# Substitutions in a minibinder against 6-carboxy-5,6,7,8-tetrahydropterin synthase

Our target is 6-carboxy-5,6,7,8-tetrahydropterin synthase from Liquorilactobacillus.

Target sequence: MSKLYRTYRIRSYVNASHAMRWENGTGEKHNHTWELICEIGINDEKMIIFNDIDKVIDGVTSYFSGKFLNDLPEFEDKNPSLENLTEILFKLFEAPLHEINASLIKLEVGESPTRFYAITSSLFFGEKQ

Starting binder: NRPKTRAELLYDAYKAAMRLVEAEKERVEERGELSSEELRELARVATALFRLHMKEYARERRQ

Modelled complex:
Amino acid sequence: MSKLYRTYRIRSYVNASHAMRWENGTGEKHNHTWELICEIGINDEKMIIFNDIDKVIDGVTSYFSGKFLNDLPEFEDKNPSLENLTEILFKLFEAPLHEINASLIKLEVGESPTRFYAITSSLFFGEKQ
Amino acid sequence: NRPKTRAELLYDAYKAAMRLVEAEKERVEERGELSSEELRELARVATALFRLHMKEYARERRQ
């Protein structure tokens, strides 16, 4: 049986810097305008107001804005890579979206206009078996 | 090893709460559902812990 998946697609930006960590030391500090693209699914037929979604996104991104990611506890034991930032952001968006009865379908994070990493919940494309 | 700051302890608590959120999410998805009241309750707890973590982190950075 086919189901309709209803989604919003929201783009936002975060200015933050990072430096990659290697076995022999920390690399050069780089500043990025990180582009975040959230695909957000509706969990029921009730509509979610864009303002509620915007509050969730701002609540997460404001924490990172203007920061050197390496200084944050979130990256104490992780390299502050594009991939790890995306994984952390995905988790940070999940709970507050569930709180407003929504789900994170996909998160794309770009460190530049031409380089993106993405996480998609395969369960929203899942099959009832 | 130095003692963890309050912000670091709150982040640990947030991570623990998120394990419960993820476990409940798996159960909801196994039932073919997108949400449940328990998932929303656990999500409220995890969200509150992260907000406290952010507040404590900002306070500690001012010192």

None of these binders has been made or tested, so every structure and outcome is a prediction.

## p.Glu22Asp, p.Glu29Tyr, p.Ala43Leu and p.Arg44Gln

With these substitutions applied, binding is presumably much reduced from our baseline, the starting design. There, binder Glu22 sits near the target's like-charged Glu94 and Glu29 touches target Leu123, while the second helix rests Ala43 on target Ala95 and His98, and Arg44 on Glu99. The variant has no reliable pose. Leucine may crowd a spot suited to alanine, but we cannot separate the four effects.

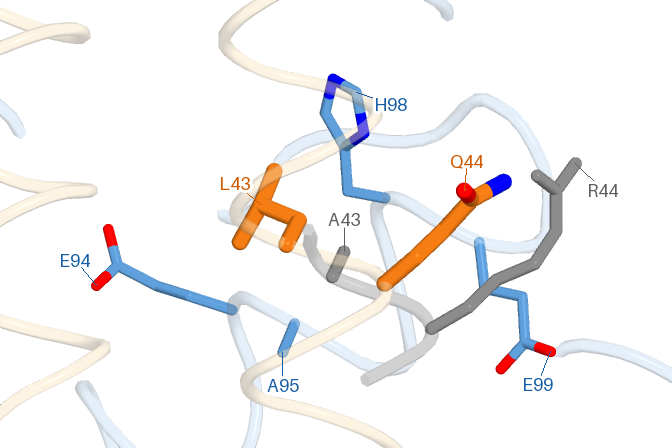
Here are p.Ala43Leu and p.Arg44Gln near target Glu94, Ala95, His98 and Glu99, with old side chains gray, new ones orange and target residues blue. Here and below, any dashes link polar atoms that lie close in one sampled model; a bond that most other predictions lack is treated as absent in the text.

## p.Met18Ala

Applied to this binder, p.Met18Ala is predicted to be neutral for binding. The methionine, on the first helix, only grazes target Lys91, Glu94 and Ala95, and alanine makes no lasting contact. Apparently there is little to lose. We keep the baseline.

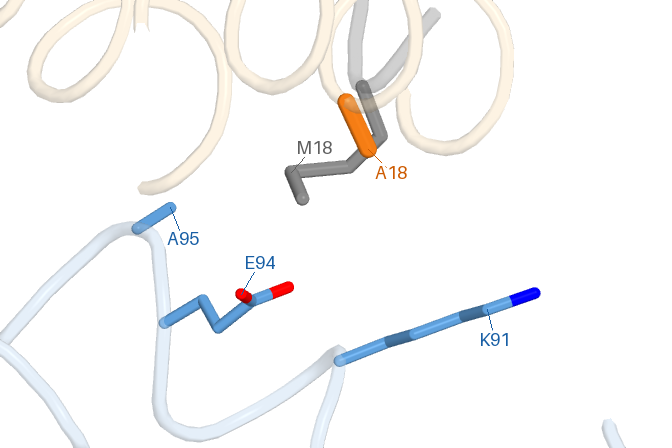
We see p.Met18Ala beside target Lys91, Glu94 and Ala95.

## p.Val21Thr

The p.Val21Thr variant is a weaker predicted binder than the baseline. Valine brushes target His98, and threonine loses that touch. Elsewhere, binder Glu22 gains a salt bridge to target Lys91 and binder Thr47 meets target Pro96, so the contacts hardly explain the decline. Perhaps threonine's hydroxyl suits this spot less than a methyl does.

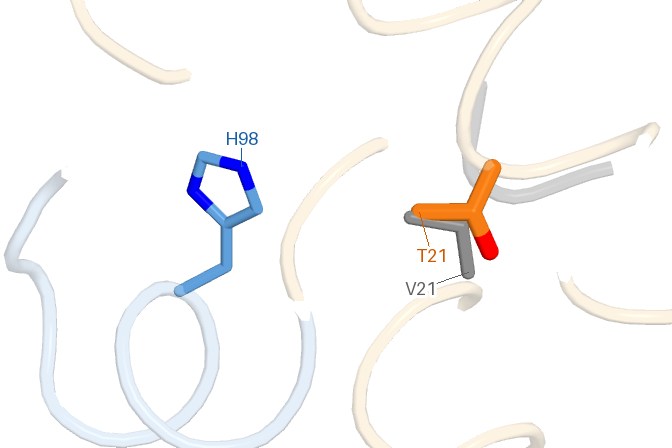
This is p.Val21Thr next to target His98.

## p.Ala46Gln

What p.Ala46Gln does to predicted binding is reduce it sharply. The alanine, on the second helix, lightly touches target Ala95; with glutamine, the model finds no dependable pose. I infer that there is too little room for a long polar side chain. A light contact can still mark a sensitive position.

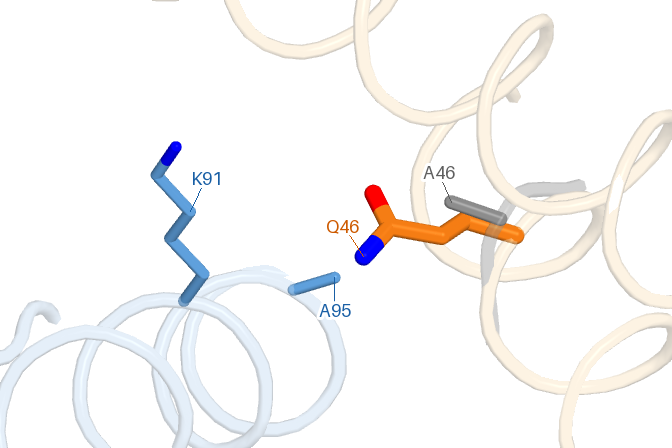
We see p.Ala46Gln with target Lys91 and Ala95.

## p.Leu39Lys and p.Arg44Tyr

Owing to this pair, the modelled complex weakens greatly. In the baseline's second helix, Leu39 lies against target His98 and Arg44 against target Glu99. The variant puts a charge on the first position, removes one from the second, and has no convincing pose. Either change could be responsible.

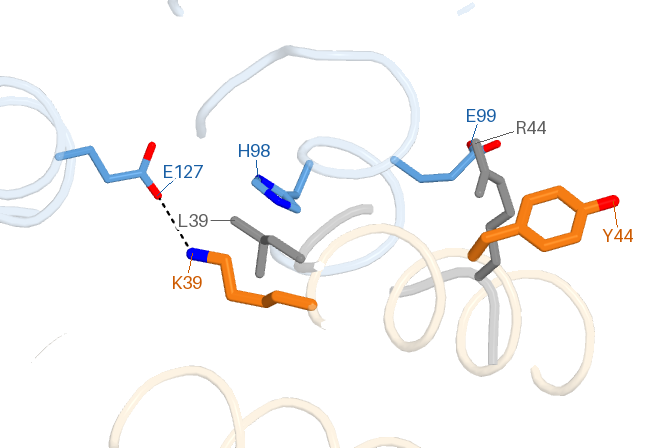
Here are p.Leu39Lys and p.Arg44Tyr with target His98, Glu99 and Glu127.

## p.Tyr11Phe and p.Leu39Lys

Together, these substitutions greatly weaken predicted binding. Binder Tyr11 normally rests on target Pro73 and Glu74; phenylalanine keeps its ring but drops the hydroxyl. Again the pose is uncertain. Lys39, shared with the previous variant, is the natural suspect, though neither variant isolates it. The starting design remains our baseline.

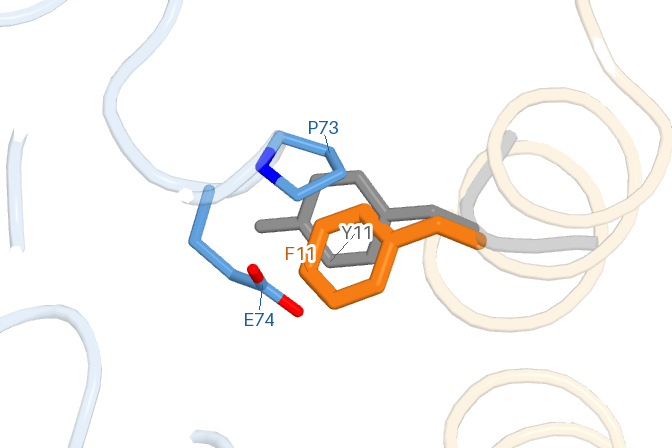
With the variant laid onto the earlier design's pose, p.Tyr11Phe appears beside target Pro73 and Glu74.

## p.Glu29Leu and p.Ala48Arg

With these two applied, binding is presumably enhanced. Binder position 29, late in the first helix, contacts target Leu123 before and after, but now offers a hydrophobic partner in place of a charged one. Position 48 has no steady target contact either way. The leucine pairing is a plausible explanation, although arginine may contribute indirectly. Both enter the baseline.

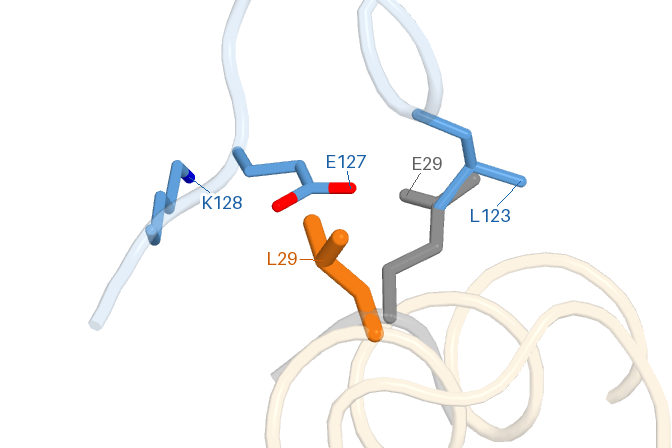
This is p.Glu29Leu with target Leu123, Glu127 and Lys128.

## p.Leu9Gln, p.Met18Arg, p.Tyr57Phe and p.Arg61Gln

This set is predicted to benefit binding. Binder position 9 stays off the interface, while Arg18 now leans on target Lys91, despite their like charges. On the second helix, Phe57 keeps tyrosine's contacts with target Tyr63, Leu72 and Pro73 and adds Lys67, but loses a hydrogen bond to the Asp71 backbone. Binder Gln61 gives up a salt bridge to that same aspartate.

So the design improves while shedding two polar links, which suggests that packing matters more at this end. No single substitution can take the credit, and we carry all four forward.

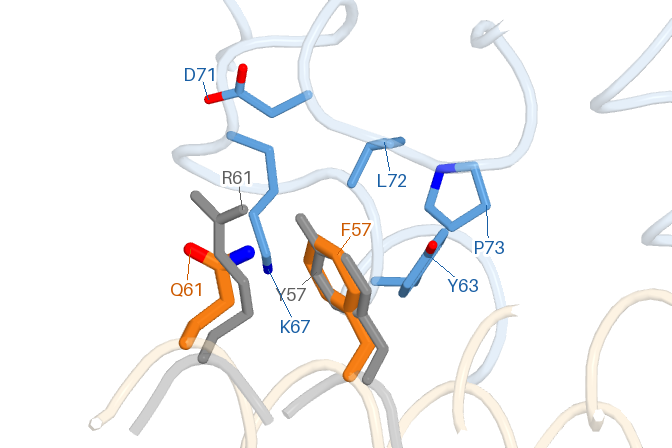
We see p.Tyr57Phe and p.Arg61Gln among target Tyr63, Lys67, Asp71, Leu72 and Pro73.

## p.Phe50His

The p.Phe50His variant is a far weaker predicted binder than the baseline. Histidine, midway along the second helix, keeps phenylalanine's contacts with target Tyr63 and Leu92 and even adds a hydrogen bond to Glu74. Meanwhile, binder Glu8 leaves target Pro73, and binder Tyr14 loses its hydrogen bond to the target's Lys91 backbone. A smaller, polar ring probably fills this hydrophobic patch poorly, and the new bond does not compensate.

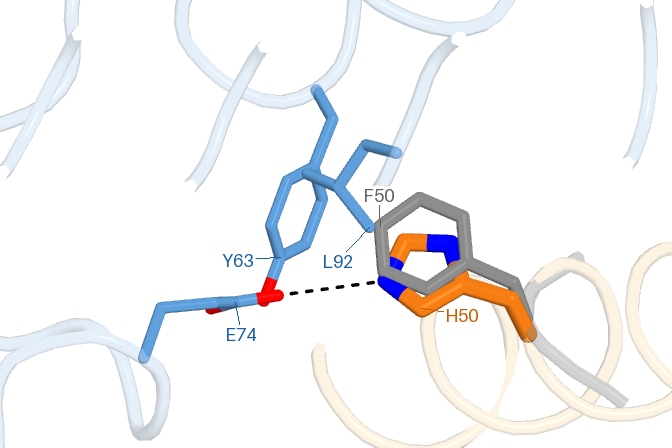
Here is p.Phe50His with target Tyr63, Glu74 and Leu92.

## p.Leu42Ala

What p.Leu42Ala does to predicted binding is improve it. Neither side chain at this second-helix position steadily touches the target, so the effect looks indirect. Binder Arg18 gains a salt bridge to target Glu94 and eases away from the charge of Lys91. Binder Lys25 now packs against that glutamate too, and Leu34 trades target Asn43 for Phe124, although binder Tyr14 loses its hydrogen bond. Removing bulk may let the helices settle differently. This becomes our baseline.

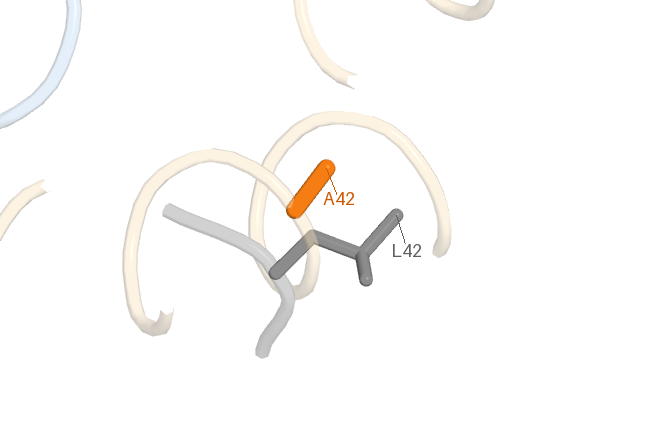
This is p.Leu42Ala, with no target residue close enough to draw.

## p.Leu20Glu and p.Arg62Ala

With this pair, the modelled complex holds about as well as before. Neither binder position, one on each helix, engages the target before or after, which may be why the charge changes are tolerated. Binder Thr47 picks up target Pro96 without evident benefit, and the baseline stands.

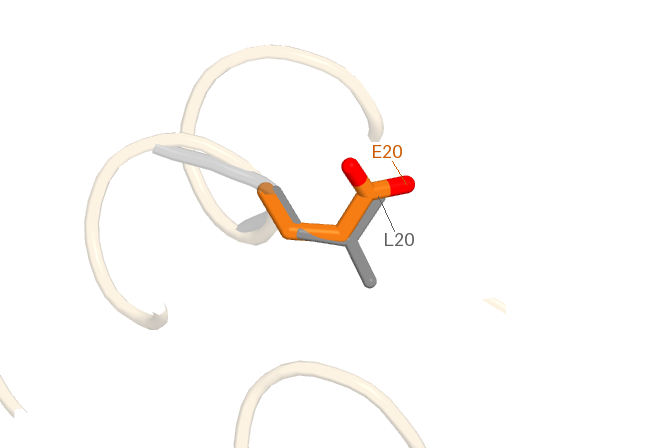
We see p.Leu20Glu, with no target residue within drawing range.

## p.Glu22Trp, p.Lys25Gly, p.Glu33Asp and p.Arg40Lys

These substitutions severely weaken predicted binding. Binder Trp22 replaces a like-charge encounter with packing and a hydrogen bond to target Glu94. However, Gly25 removes one salt bridge to that glutamate, and binder Arg18 loses the other. Binder Lys40 drops arginine's hydrogen bond to target Asn101, while loop position 33 remains marginal. The lost bridges, and glycine's tendency to loosen helices, are likely contributors.

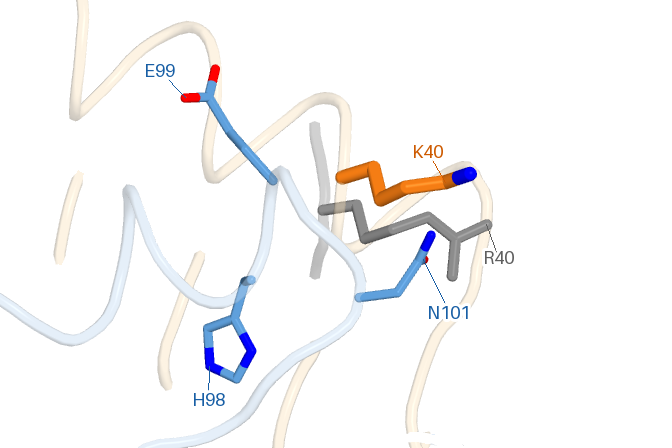
Here is p.Arg40Lys near target His98, Glu99 and Asn101.

## p.Arg31Glu

With p.Arg31Glu applied, binding is presumably reduced. This position, at the end of the binder's first helix, has no steady target contact with either charge. Binder Ala43 and Thr47 actually gain contacts, with target His98 and Pro96, so the contacts leave the loss unexplained. Longer-range repulsion or a less stable helix end might account for it.

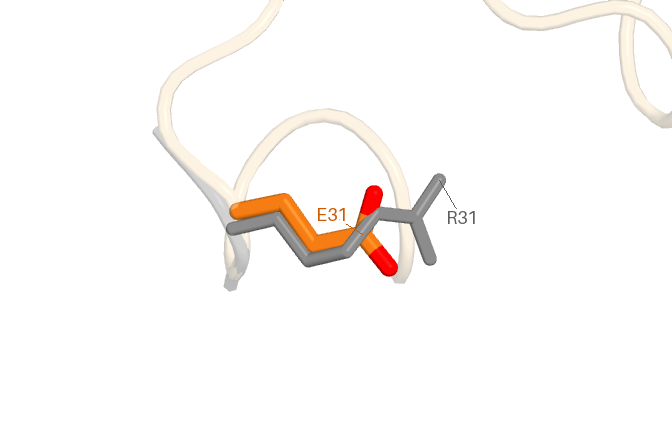
This is p.Arg31Glu, with no target residue near enough to show.

## p.Arg31Glu and p.Arg62Ala

This combination is predicted to be detrimental to binding. Both binder positions remain clear of the target, and binder Thr47 again meets target Pro96. Since Glu31 is unfavorable alone and Ala62 appears in a neutral variant, the charge reversal is the likelier cause.

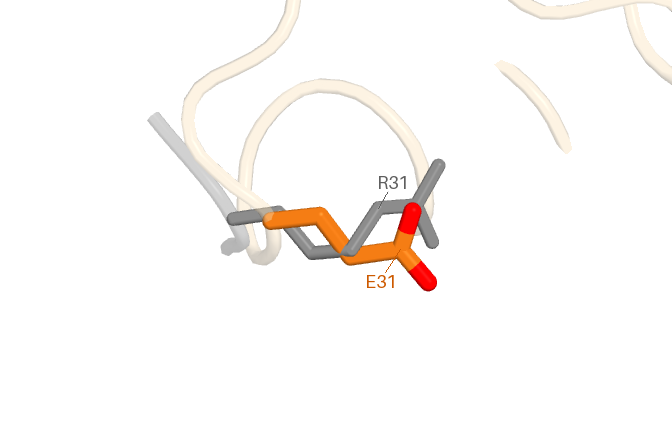
We see p.Arg31Glu in this double variant, with no target residue close enough to draw.

## p.Lys15Gln, p.Arg18Ala, p.Glu22Arg and p.Arg62Glu

This variant is a weaker predicted binder than the baseline. Binder Arg22 turns a like-charge pairing with target Glu94 into a salt bridge, but Ala18 loses its contacts and Lys25 shifts from target Glu94 to His98. Positions 15 and 62 stay uninvolved. One new bridge may not replace two old ones. Alanine at 18 is neutral in the starting design, but there it displaces a methionine that does little.

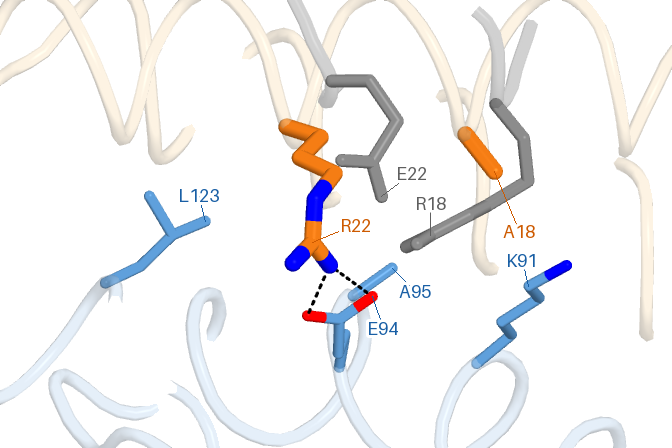
Here are p.Glu22Arg and p.Arg18Ala with target Lys91, Glu94, Ala95 and Leu123.

## p.Arg18Gln, p.Lys25His, p.Leu39Thr and p.Thr47Ile

What this set does to predicted binding is reduce it drastically. Binder Gln18 offers target Glu94 only a hydrogen bond, and His25 moves to target His98. Binder Thr39 still touches that histidine, while Ile47 firms up contact with target Ala95, Pro96 and Glu99. Once more, both salt bridges to Glu94 disappear in a poorer design, though the other substitutions may share the blame.

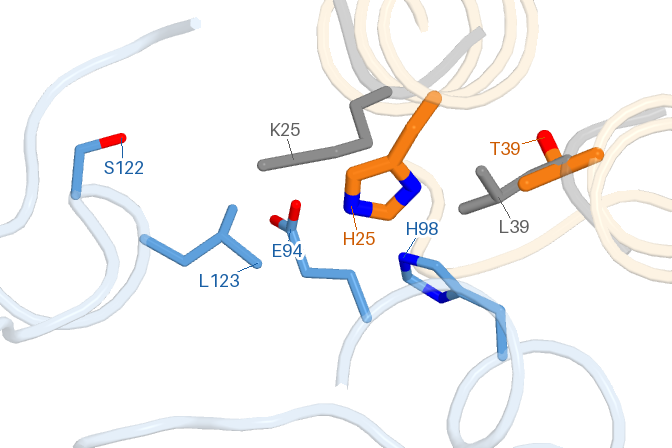
We see p.Lys25His and p.Leu39Thr with target Glu94, His98, Ser122 and Leu123.

## What this target wants

The best design is the baseline reached with p.Leu42Ala, which also carries p.Leu9Gln, p.Met18Arg, p.Glu29Leu, p.Ala48Arg, p.Tyr57Phe and p.Arg61Gln. It is predicted to bind far better than the start, with a confidently modelled interface.

Final binder: NRPKTRAEQLYDAYKAARRLVEAEKERVLERGELSSEELREAARVATRLFRLHMKEFAREQRQ

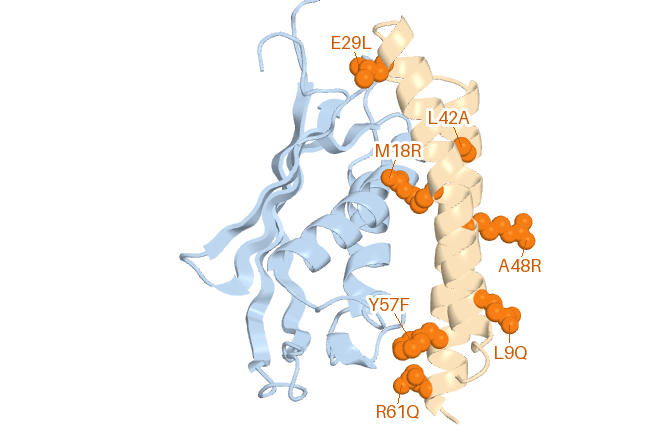
The whole final complex has the target in pale blue, the binder in pale orange and side chains that differ from the start as orange spheres.

The predictions favor hydrophobic, largely aromatic packing across target Tyr63, Leu72, Pro73 and Leu92, supplied by binder Tyr11, Tyr14, Phe50, Met54 and Phe57. Beside them, binder His53 hydrogen-bonds to target Tyr63 and Glu74. Of these positions, only 50 is probed alone, and it prefers phenylalanine to histidine.

They also favor long, positive side chains at binder 18 and 25, facing target Glu94, and leucines at binder 29, 34 and 39, against target Leu123, Phe124 and His98, respectively. Binder Arg40 and Arg44 meet target Asn101 and Glu99. These preferences rest on combined substitutions or modelled contacts.

Finally, the predictions favor alanine at binder 42 and 46, and tentatively at 43. They argue against threonine at 21, glutamate at 31, glutamine at 46, probably lysine at 39, and any trade that sacrifices both salt bridges to target Glu94.